# Mutating a minibinder against ribosomal protein bL17

The target was large ribosomal subunit protein bL17 from unclassified Elusimicrobiota.

Target sequence: MKTFAGRKLGRPTASRMMMLRNLATSLLQHEKIITTLPRAKELSRYAEKIITAAKGEVPVTARREVSGKVLNRDVQKKLFEVLVPRYSARSGGYTQIVRTGFRTGDSAPMALIRLIP

Starting binder sequence: SRAAAEAEYRRMTIAQIEQLRRRYERDPNREDEERYRILLEAFGDEPAIRPALERFRKLIEEKRAQ

In silico complex, binder last:
Amino acid sequence: MKTFAGRKLGRPTASRMMMLRNLATSLLQHEKIITTLPRAKELSRYAEKIITAAKGEVPVTARREVSGKVLNRDVQKKLFEVLVPRYSARSGGYTQIVRTGFRTGDSAPMALIRLIP
Amino acid sequence: SRAAAEAEYRRMTIAQIEQLRRRYERDPNREDEERYRILLEAFGDEPAIRPALERFRKLIEEKRAQ
């Protein structure tokens, strides 16, 4: 990944993307998780993209897009068999974030993120 | 790994509940009791997390009895 004009090279985001994939898999599996507020906000956008992709009309495309983002086959199955039907009539807004306080030490803001029932 | 992610899920959840309980012990207040209720609604059915929620409940009962 090389710098394009006007952009700086940062550290590779591979570890952050793996973090997001794991958080999304956990969120879809447990339907609620606690993390830092910034991570919850990023996860909300990422997880809603996954749910929207899973709702896509072309099954091969939907399955392919999900397979790279959801790291467990049982959770993939849940996504298509339980969550897609749950959200079939809803166009976004599948998650909710609730602040839960601050982490000891660095006072990082913490949040619960959960799937809308 | 998924195993590591699942362990982190449990650790983070338990740690947050225990941290809130310790703060409540030092400074009992309604806002933290409401945070307990939110956490109980979210995690009350998970066996690995329930002991931390029970410790918090007992503390709330103890402080209310004082």

All structures and mutational effects described here were computed, and none was measured in an experiment.

## Glu6Lys and Glu41Gln

With the starting binder as the template, Glu6Lys and Glu41Gln were predicted to diminish binding greatly. Binder Glu6, in helix 1, had hydrogen-bonded to target His30, while Glu41, in helix 2, had formed a salt bridge with target Arg114. The mutant could not be placed reliably on the target, so its contacts were unknown. Reversing one negative charge and removing the other may have disrupted both pairings. The template was kept.

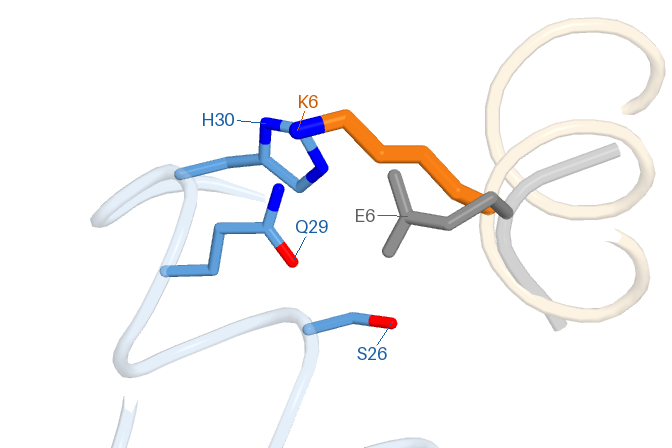
Glu6Lys, overlaid on the template's pose near target Ser26, Gln29 and His30, with the old side chain gray, the new one orange and target residues blue. Each close-up shows one of several predicted models, with close polar atoms joined by dashes; some don't hold up in repeat predictions, and the text doesn't count them.

## Gln19Ser and Arg35Phe

Predicted binding was stronger with Gln19Ser and Arg35Phe. In binder helix 1, Gln19 had hydrogen-bonded to the backbone of target Phe102 and Thr104; the shorter serine bonded to both the backbone and the side chain of Thr104. In helix 2, Arg35 had rested on target Thr100, whereas phenylalanine covered Arg99, Thr100 and Gly101. Binder Leu39 also reached target Thr100, although Glu6 stopped packing against target His30.

A flat, uncharged ring plausibly suited this arginine-bearing strand, but the contributions of the two mutations could not be separated. This mutant became the template.

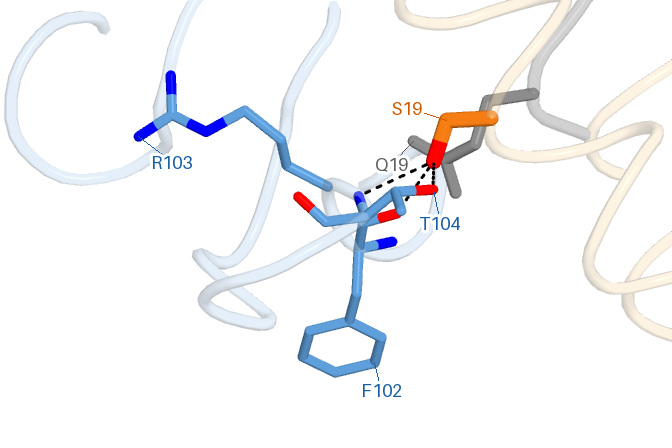
Gln19Ser beside target Phe102, Arg103 and Thr104.

## Arg2Gln and Gln16Val

The helix 1 mutations Arg2Gln and Gln16Val were predicted to be very damaging. Binder Arg2 had only grazed target Gln29 in this template, and its replacement lay against target Asn72. Binder Gln16 had packed against target Ile34 and Met110 while hydrogen-bonding to the Thr100 backbone. Valine, short and without a polar tip, retained only Ile34, which may explain part of the decline. Binder Leu39 also lost touch with target Thr100. Neither mutation was retained.

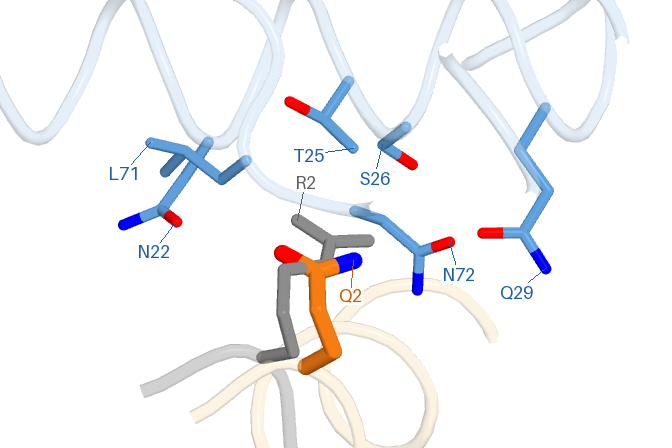
Arg2Gln with nearby target residues, including Gln29, Leu71 and Asn72.

## Ala15Gly and Ala65Gly

Together, Ala15Gly in helix 1 and Ala65Gly in helix 3 were predicted to boost binding. Neither position touched the target consistently, before or after mutation. Elsewhere, binder Glu6 gained a hydrogen bond to target Gln29. Glycine usually destabilizes helices, and the contacts offered no direct explanation for its benefit here. Both glycines were carried into the new template.

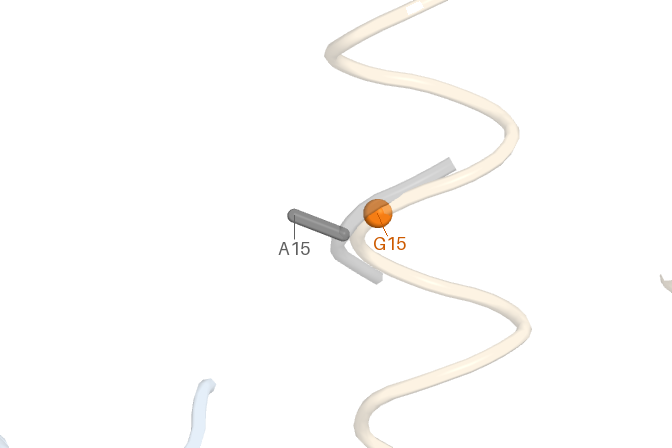
Ala15Gly, with no target residue near enough to be drawn.

## Tyr9Asn and Phe35Trp

Combining Tyr9Asn with Phe35Trp made predicted binding much weaker. Binder Tyr9, in helix 1, had lain against target His30 and Ile33, and Phe35 against target Arg99 to Gly101. No dependable binding arrangement emerged for the mutant. Asparagine may have been too small to replace the tyrosine ring, or tryptophan too bulky for the phenylalanine site. The template was unchanged.

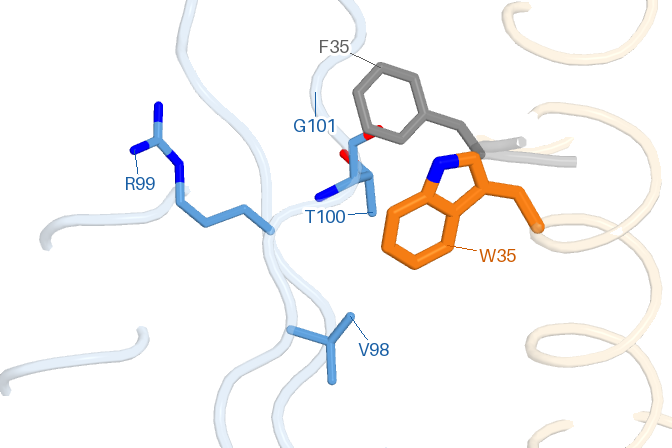
Phe35Trp beside target Val98, Arg99, Thr100 and Gly101.

## Glu6Ile and Ile38Leu

Glu6Ile with Ile38Leu was predicted to diminish binding sharply and was not kept. Binder Glu6 had hydrogen-bonded to target Gln29 and His30, and Ile38 in helix 2 had packed against target Val98. The mutant's position on the target was uncertain. An isoleucine side chain cannot form hydrogen bonds, which suggested a cost at position 6, although leucine's different branching could also have spoiled the fit at position 38.

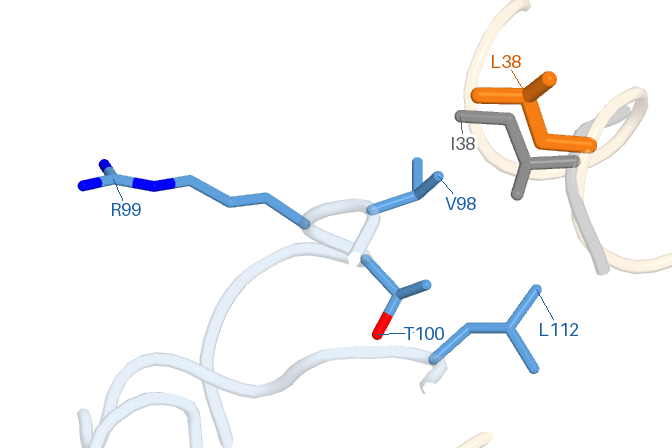
Ile38Leu, overlaid on the template's pose near target Val98, Arg99, Thr100 and Leu112.

## Gln16Ala and Ser19Gln

Pairing Gln16Ala with the reversion Ser19Gln was predicted to be highly damaging. At binder position 16, alanine still touched target Ile34 but lost Met110 and the hydrogen bond to the Thr100 backbone. At position 19, glutamine leaned on target Arg103 without reproducing serine's bonds to Thr104. Losing polar anchors on neighboring turns of helix 1 was a likely cause, and the template stayed as it was.

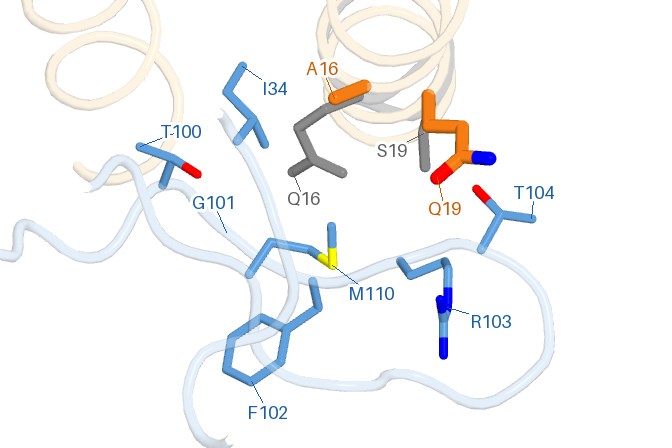
Gln16Ala and Ser19Gln with target Ile34, Met110 and the stretch from Thr100 to Thr104.

## Arg23Ile and Glu41Asp

For the mutant carrying Arg23Ile and Glu41Asp, predicted binding was weaker. Binder Arg23 in helix 1 had brushed target Phe102, and isoleucine instead packed against target Thr104. Aspartate at binder position 41 preserved the salt bridge to target Arg114 despite being one methylene shorter. These contacts did not account for the decline. The mutant was set aside.

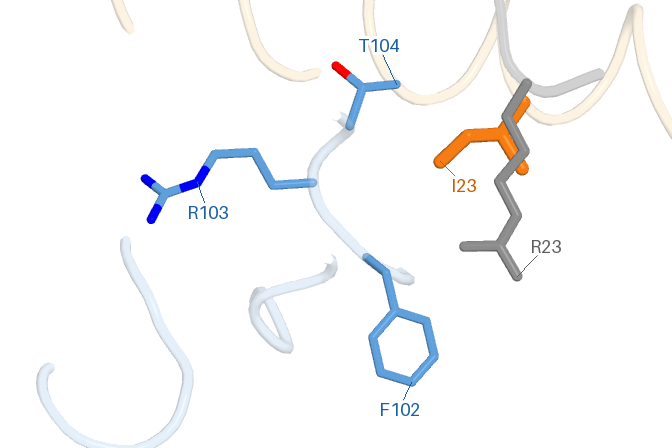
Arg23Ile near target Phe102, Arg103 and Thr104.

## Arg2Asn and Ala5Gln

Near the start of helix 1, Arg2Asn and Ala5Gln were predicted to be advantageous. Binder Arg2, whose partners varied between templates, had most recently formed a salt bridge with target Asp74; asparagine exchanged this for a hydrogen bond to Asn72 in a target loop. Binder Ala5 had made no lasting contact, but glutamine reached a target helix, hydrogen-bonding to Asn22 and packing against Thr25.

Amides both donate and accept hydrogen bonds, which probably suited this polar patch. The pair was adopted into the template.

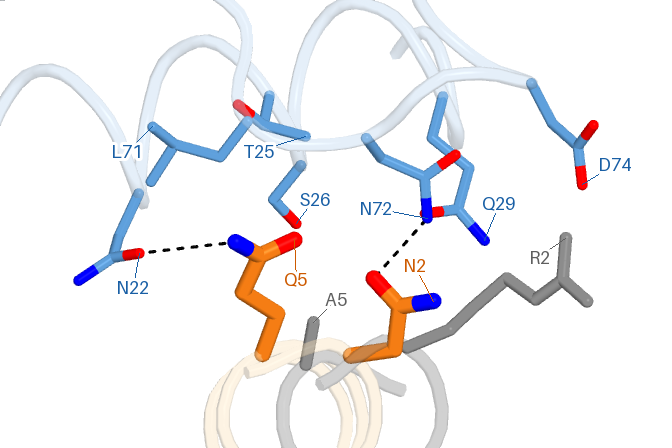
Arg2Asn and Ala5Gln among target residues including Asn22, Thr25, Asn72 and Asp74.

## Asn2Gln and Tyr9Gln

Predicted binding fell steeply with Asn2Gln and Tyr9Gln. The longer amide at binder position 2 lost the hydrogen bond to target Asn72 and merely skimmed that residue and Gln29. At position 9, glutamine kept tyrosine's contact with target Ile33 but not with His30. Binder Gln5 also let go of target Asn22 and Thr25, and binder Thr13 of target Ile34, suggesting that this end of helix 1 had loosened. The template was retained.

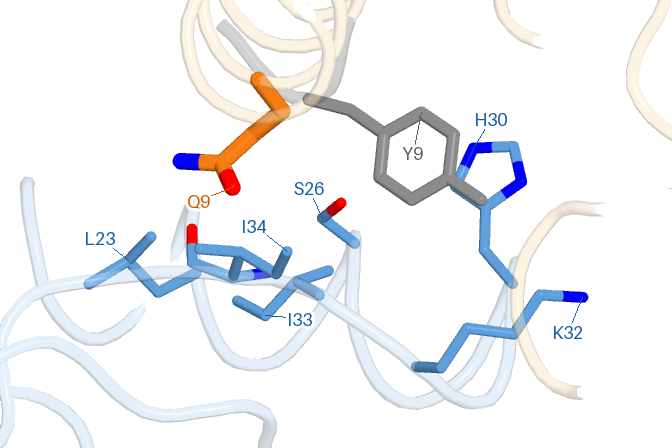
Tyr9Gln facing target residues including His30, Lys32, Ile33 and Ile34.

## Tyr9Gln and Ser19His

Tyr9Gln combined with Ser19His was predicted to be severely damaging, and neither was carried forward. Binder Tyr9 had contacted target His30 and Ile33, and Ser19 had bonded to target Thr104. The modelled complex was too uncertain to show what replaced these interactions. Mutants lacking Tyr9 had consistently fared badly, hinting that its ring mattered, though each had carried a second mutation.

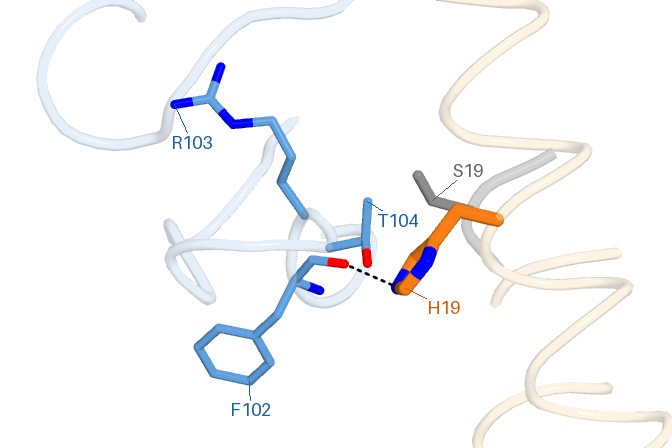
Ser19His next to target Phe102, Arg103 and Thr104.

## Gln16Val and Phe35Arg

Gln16Val and the reversion Phe35Arg were predicted to diminish binding substantially. This time valine touched both target Ile34 and Met110, but it still lacked glutamine's bond to the Thr100 backbone. Arginine kept target Thr100 while giving up Arg99 and Gly101. Other losses included the bond from binder Ser19 to the target Thr104 backbone and the packing of binder Leu39 against target Ile34. A poorer grip along this strand seemed the likely explanation, and the mutant was discarded.

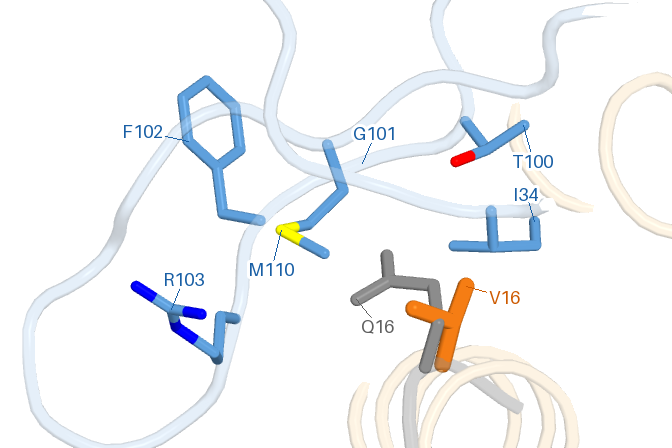
Gln16Val with target residues including Ile34, Thr100 and Met110.

## Glu6Gln and Ser19Pro

With Glu6Gln and Ser19Pro, predicted binding was far weaker. Binder Gln6 scarcely reached target Gln29 and His30, to which glutamate had hydrogen-bonded. Proline lacked serine's hydroxyl, although it packed against target Arg103 and made a main-chain hydrogen bond with the Thr104 backbone.

Binder Tyr9, Ile17 and Leu20 gained contacts, but Asn2 and Gln5 lost theirs. Because proline tends to distort helices, helix 1 may have shifted, or the neutral Gln6 may have held its end less well. The template was not replaced.

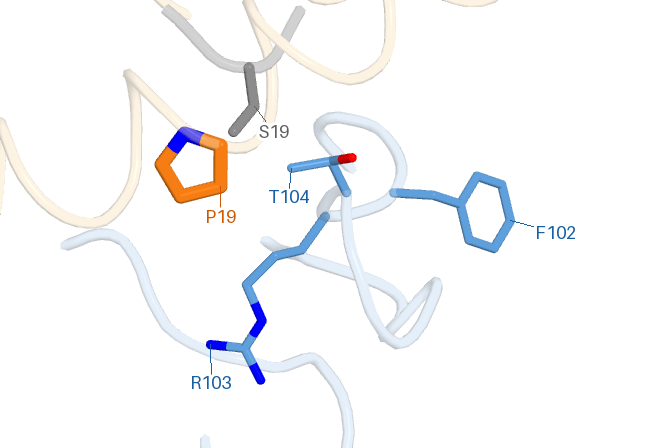
Ser19Pro alongside target Phe102, Arg103 and Thr104.

## Gln5Asn and Glu46Gln

The mutations Gln5Asn and Glu46Gln were predicted to be strongly damaging. Shortening binder residue 5 removed its contacts with target Asn22 and Thr25, and neutralizing residue 46, in a binder loop, abolished its salt bridge with target Lys32. New backbone hydrogen bonds, from binder Ser19 to target Thr104 and binder Ala42 to target Lys32, apparently did not compensate for the lost reach and charge. Both mutations were dropped.

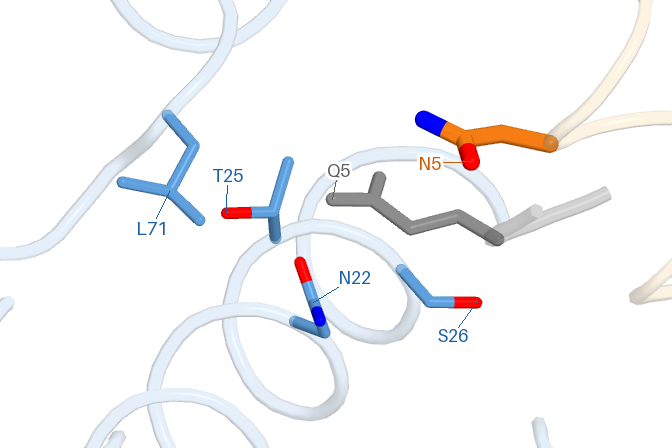
Gln5Asn near target Asn22, Thr25, Ser26 and Leu71.

## Leu39Ile and Phe43Leu

In helix 2, Leu39Ile and Phe43Leu gave much weaker predicted binding. Isoleucine kept the contact with target Ile34 and added Thr100. Leucine at position 43 still met target Lys32 and Ile34 but no longer reached Leu112. Binder Gln5 and Gln16 also lost their hydrogen bonds to the target, so reshaping this hydrophobic patch may have altered how helix 1 sat. The template stood.

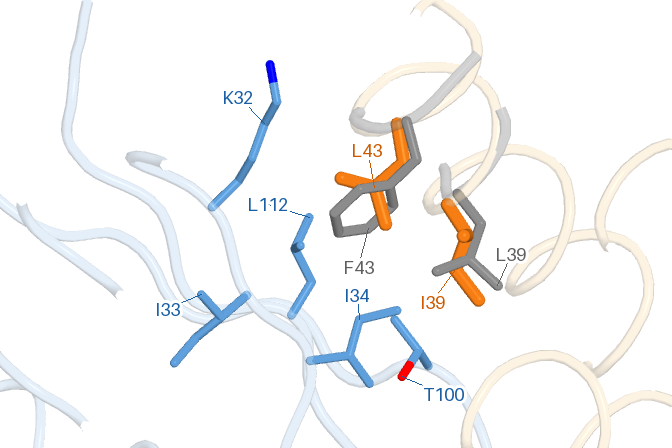
Leu39Ile and Phe43Leu with target Lys32, Ile33, Ile34, Thr100 and Leu112.

## Asn2Gln and Phe35Gln

Asn2Gln together with Phe35Gln was predicted to diminish binding. Here binder Gln2 preserved the hydrogen bond to target Asn72 and added another to Gln29. Binder Gln35, however, touched only Thr100 of the target stretch that phenylalanine had covered, and Leu39 parted from target Ile34. The lost packing presumably outweighed the polar gain, and the mutant was not adopted.

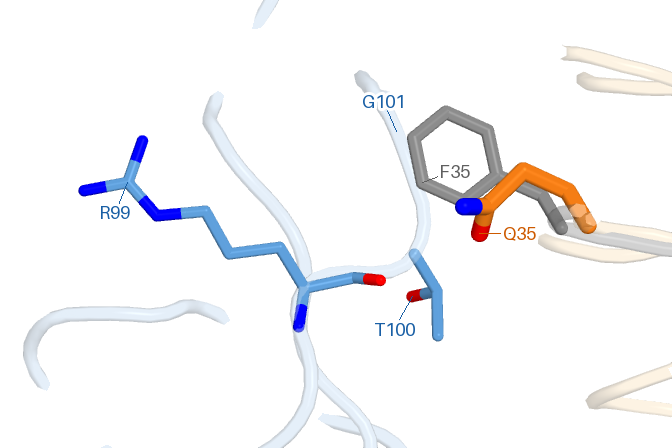
Phe35Gln beside target Arg99, Thr100 and Gly101.

## The final design and what bL17 asked of a binder

The best design combined Arg2Asn, Ala5Gln, Ala15Gly, Gln19Ser, Arg35Phe and Ala65Gly. Its predicted binding was far stronger than that of the starting binder, and its interface was modelled with confidence.

Final binder sequence: SNAAQEAEYRRMTIGQIESLRRRYERDPNREDEEFYRILLEAFGDEPAIRPALERFRKLIEEKRGQ

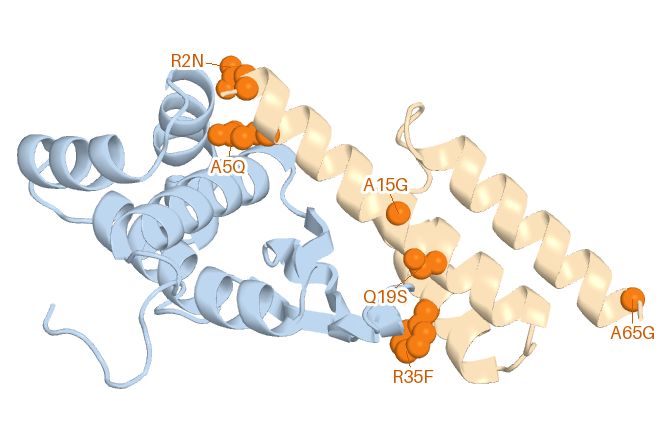
The final complex, with the target pale blue, the binder pale orange and side chains that differ from the start as orange spheres.

The predictions favored a hydrophobic center flanked by polar side chains of suitable length. In the center, binder Thr13, Ile38, Leu39, Ala42 and Phe43 covered the target strand surface formed by Ile34, Val98 and Leu112. Aromatic rings were preferred on either side, with binder Tyr9 against target His30 and Ile33, and binder Phe35 across target Arg99 to Gly101.

Along helix 1, the favored polar residues were Asn2 for target Asn72, Gln5 for target Asn22, Glu6 for target Gln29 and His30, Gln16 for the target Thr100 backbone, and the small Ser19 for target Thr104. Glutamates at binder positions 41 and 46 complemented target Arg114 and Lys32.

The predictions disfavored mutants that removed these acidic charges, replaced the aromatic residues, shortened Gln5 or Gln16, or enlarged Asn2 or Ser19. Even conservative exchanges were often costly, and a new contact did not ensure a better result. Because mutations were always made in pairs, each preference for a single position remained an inference.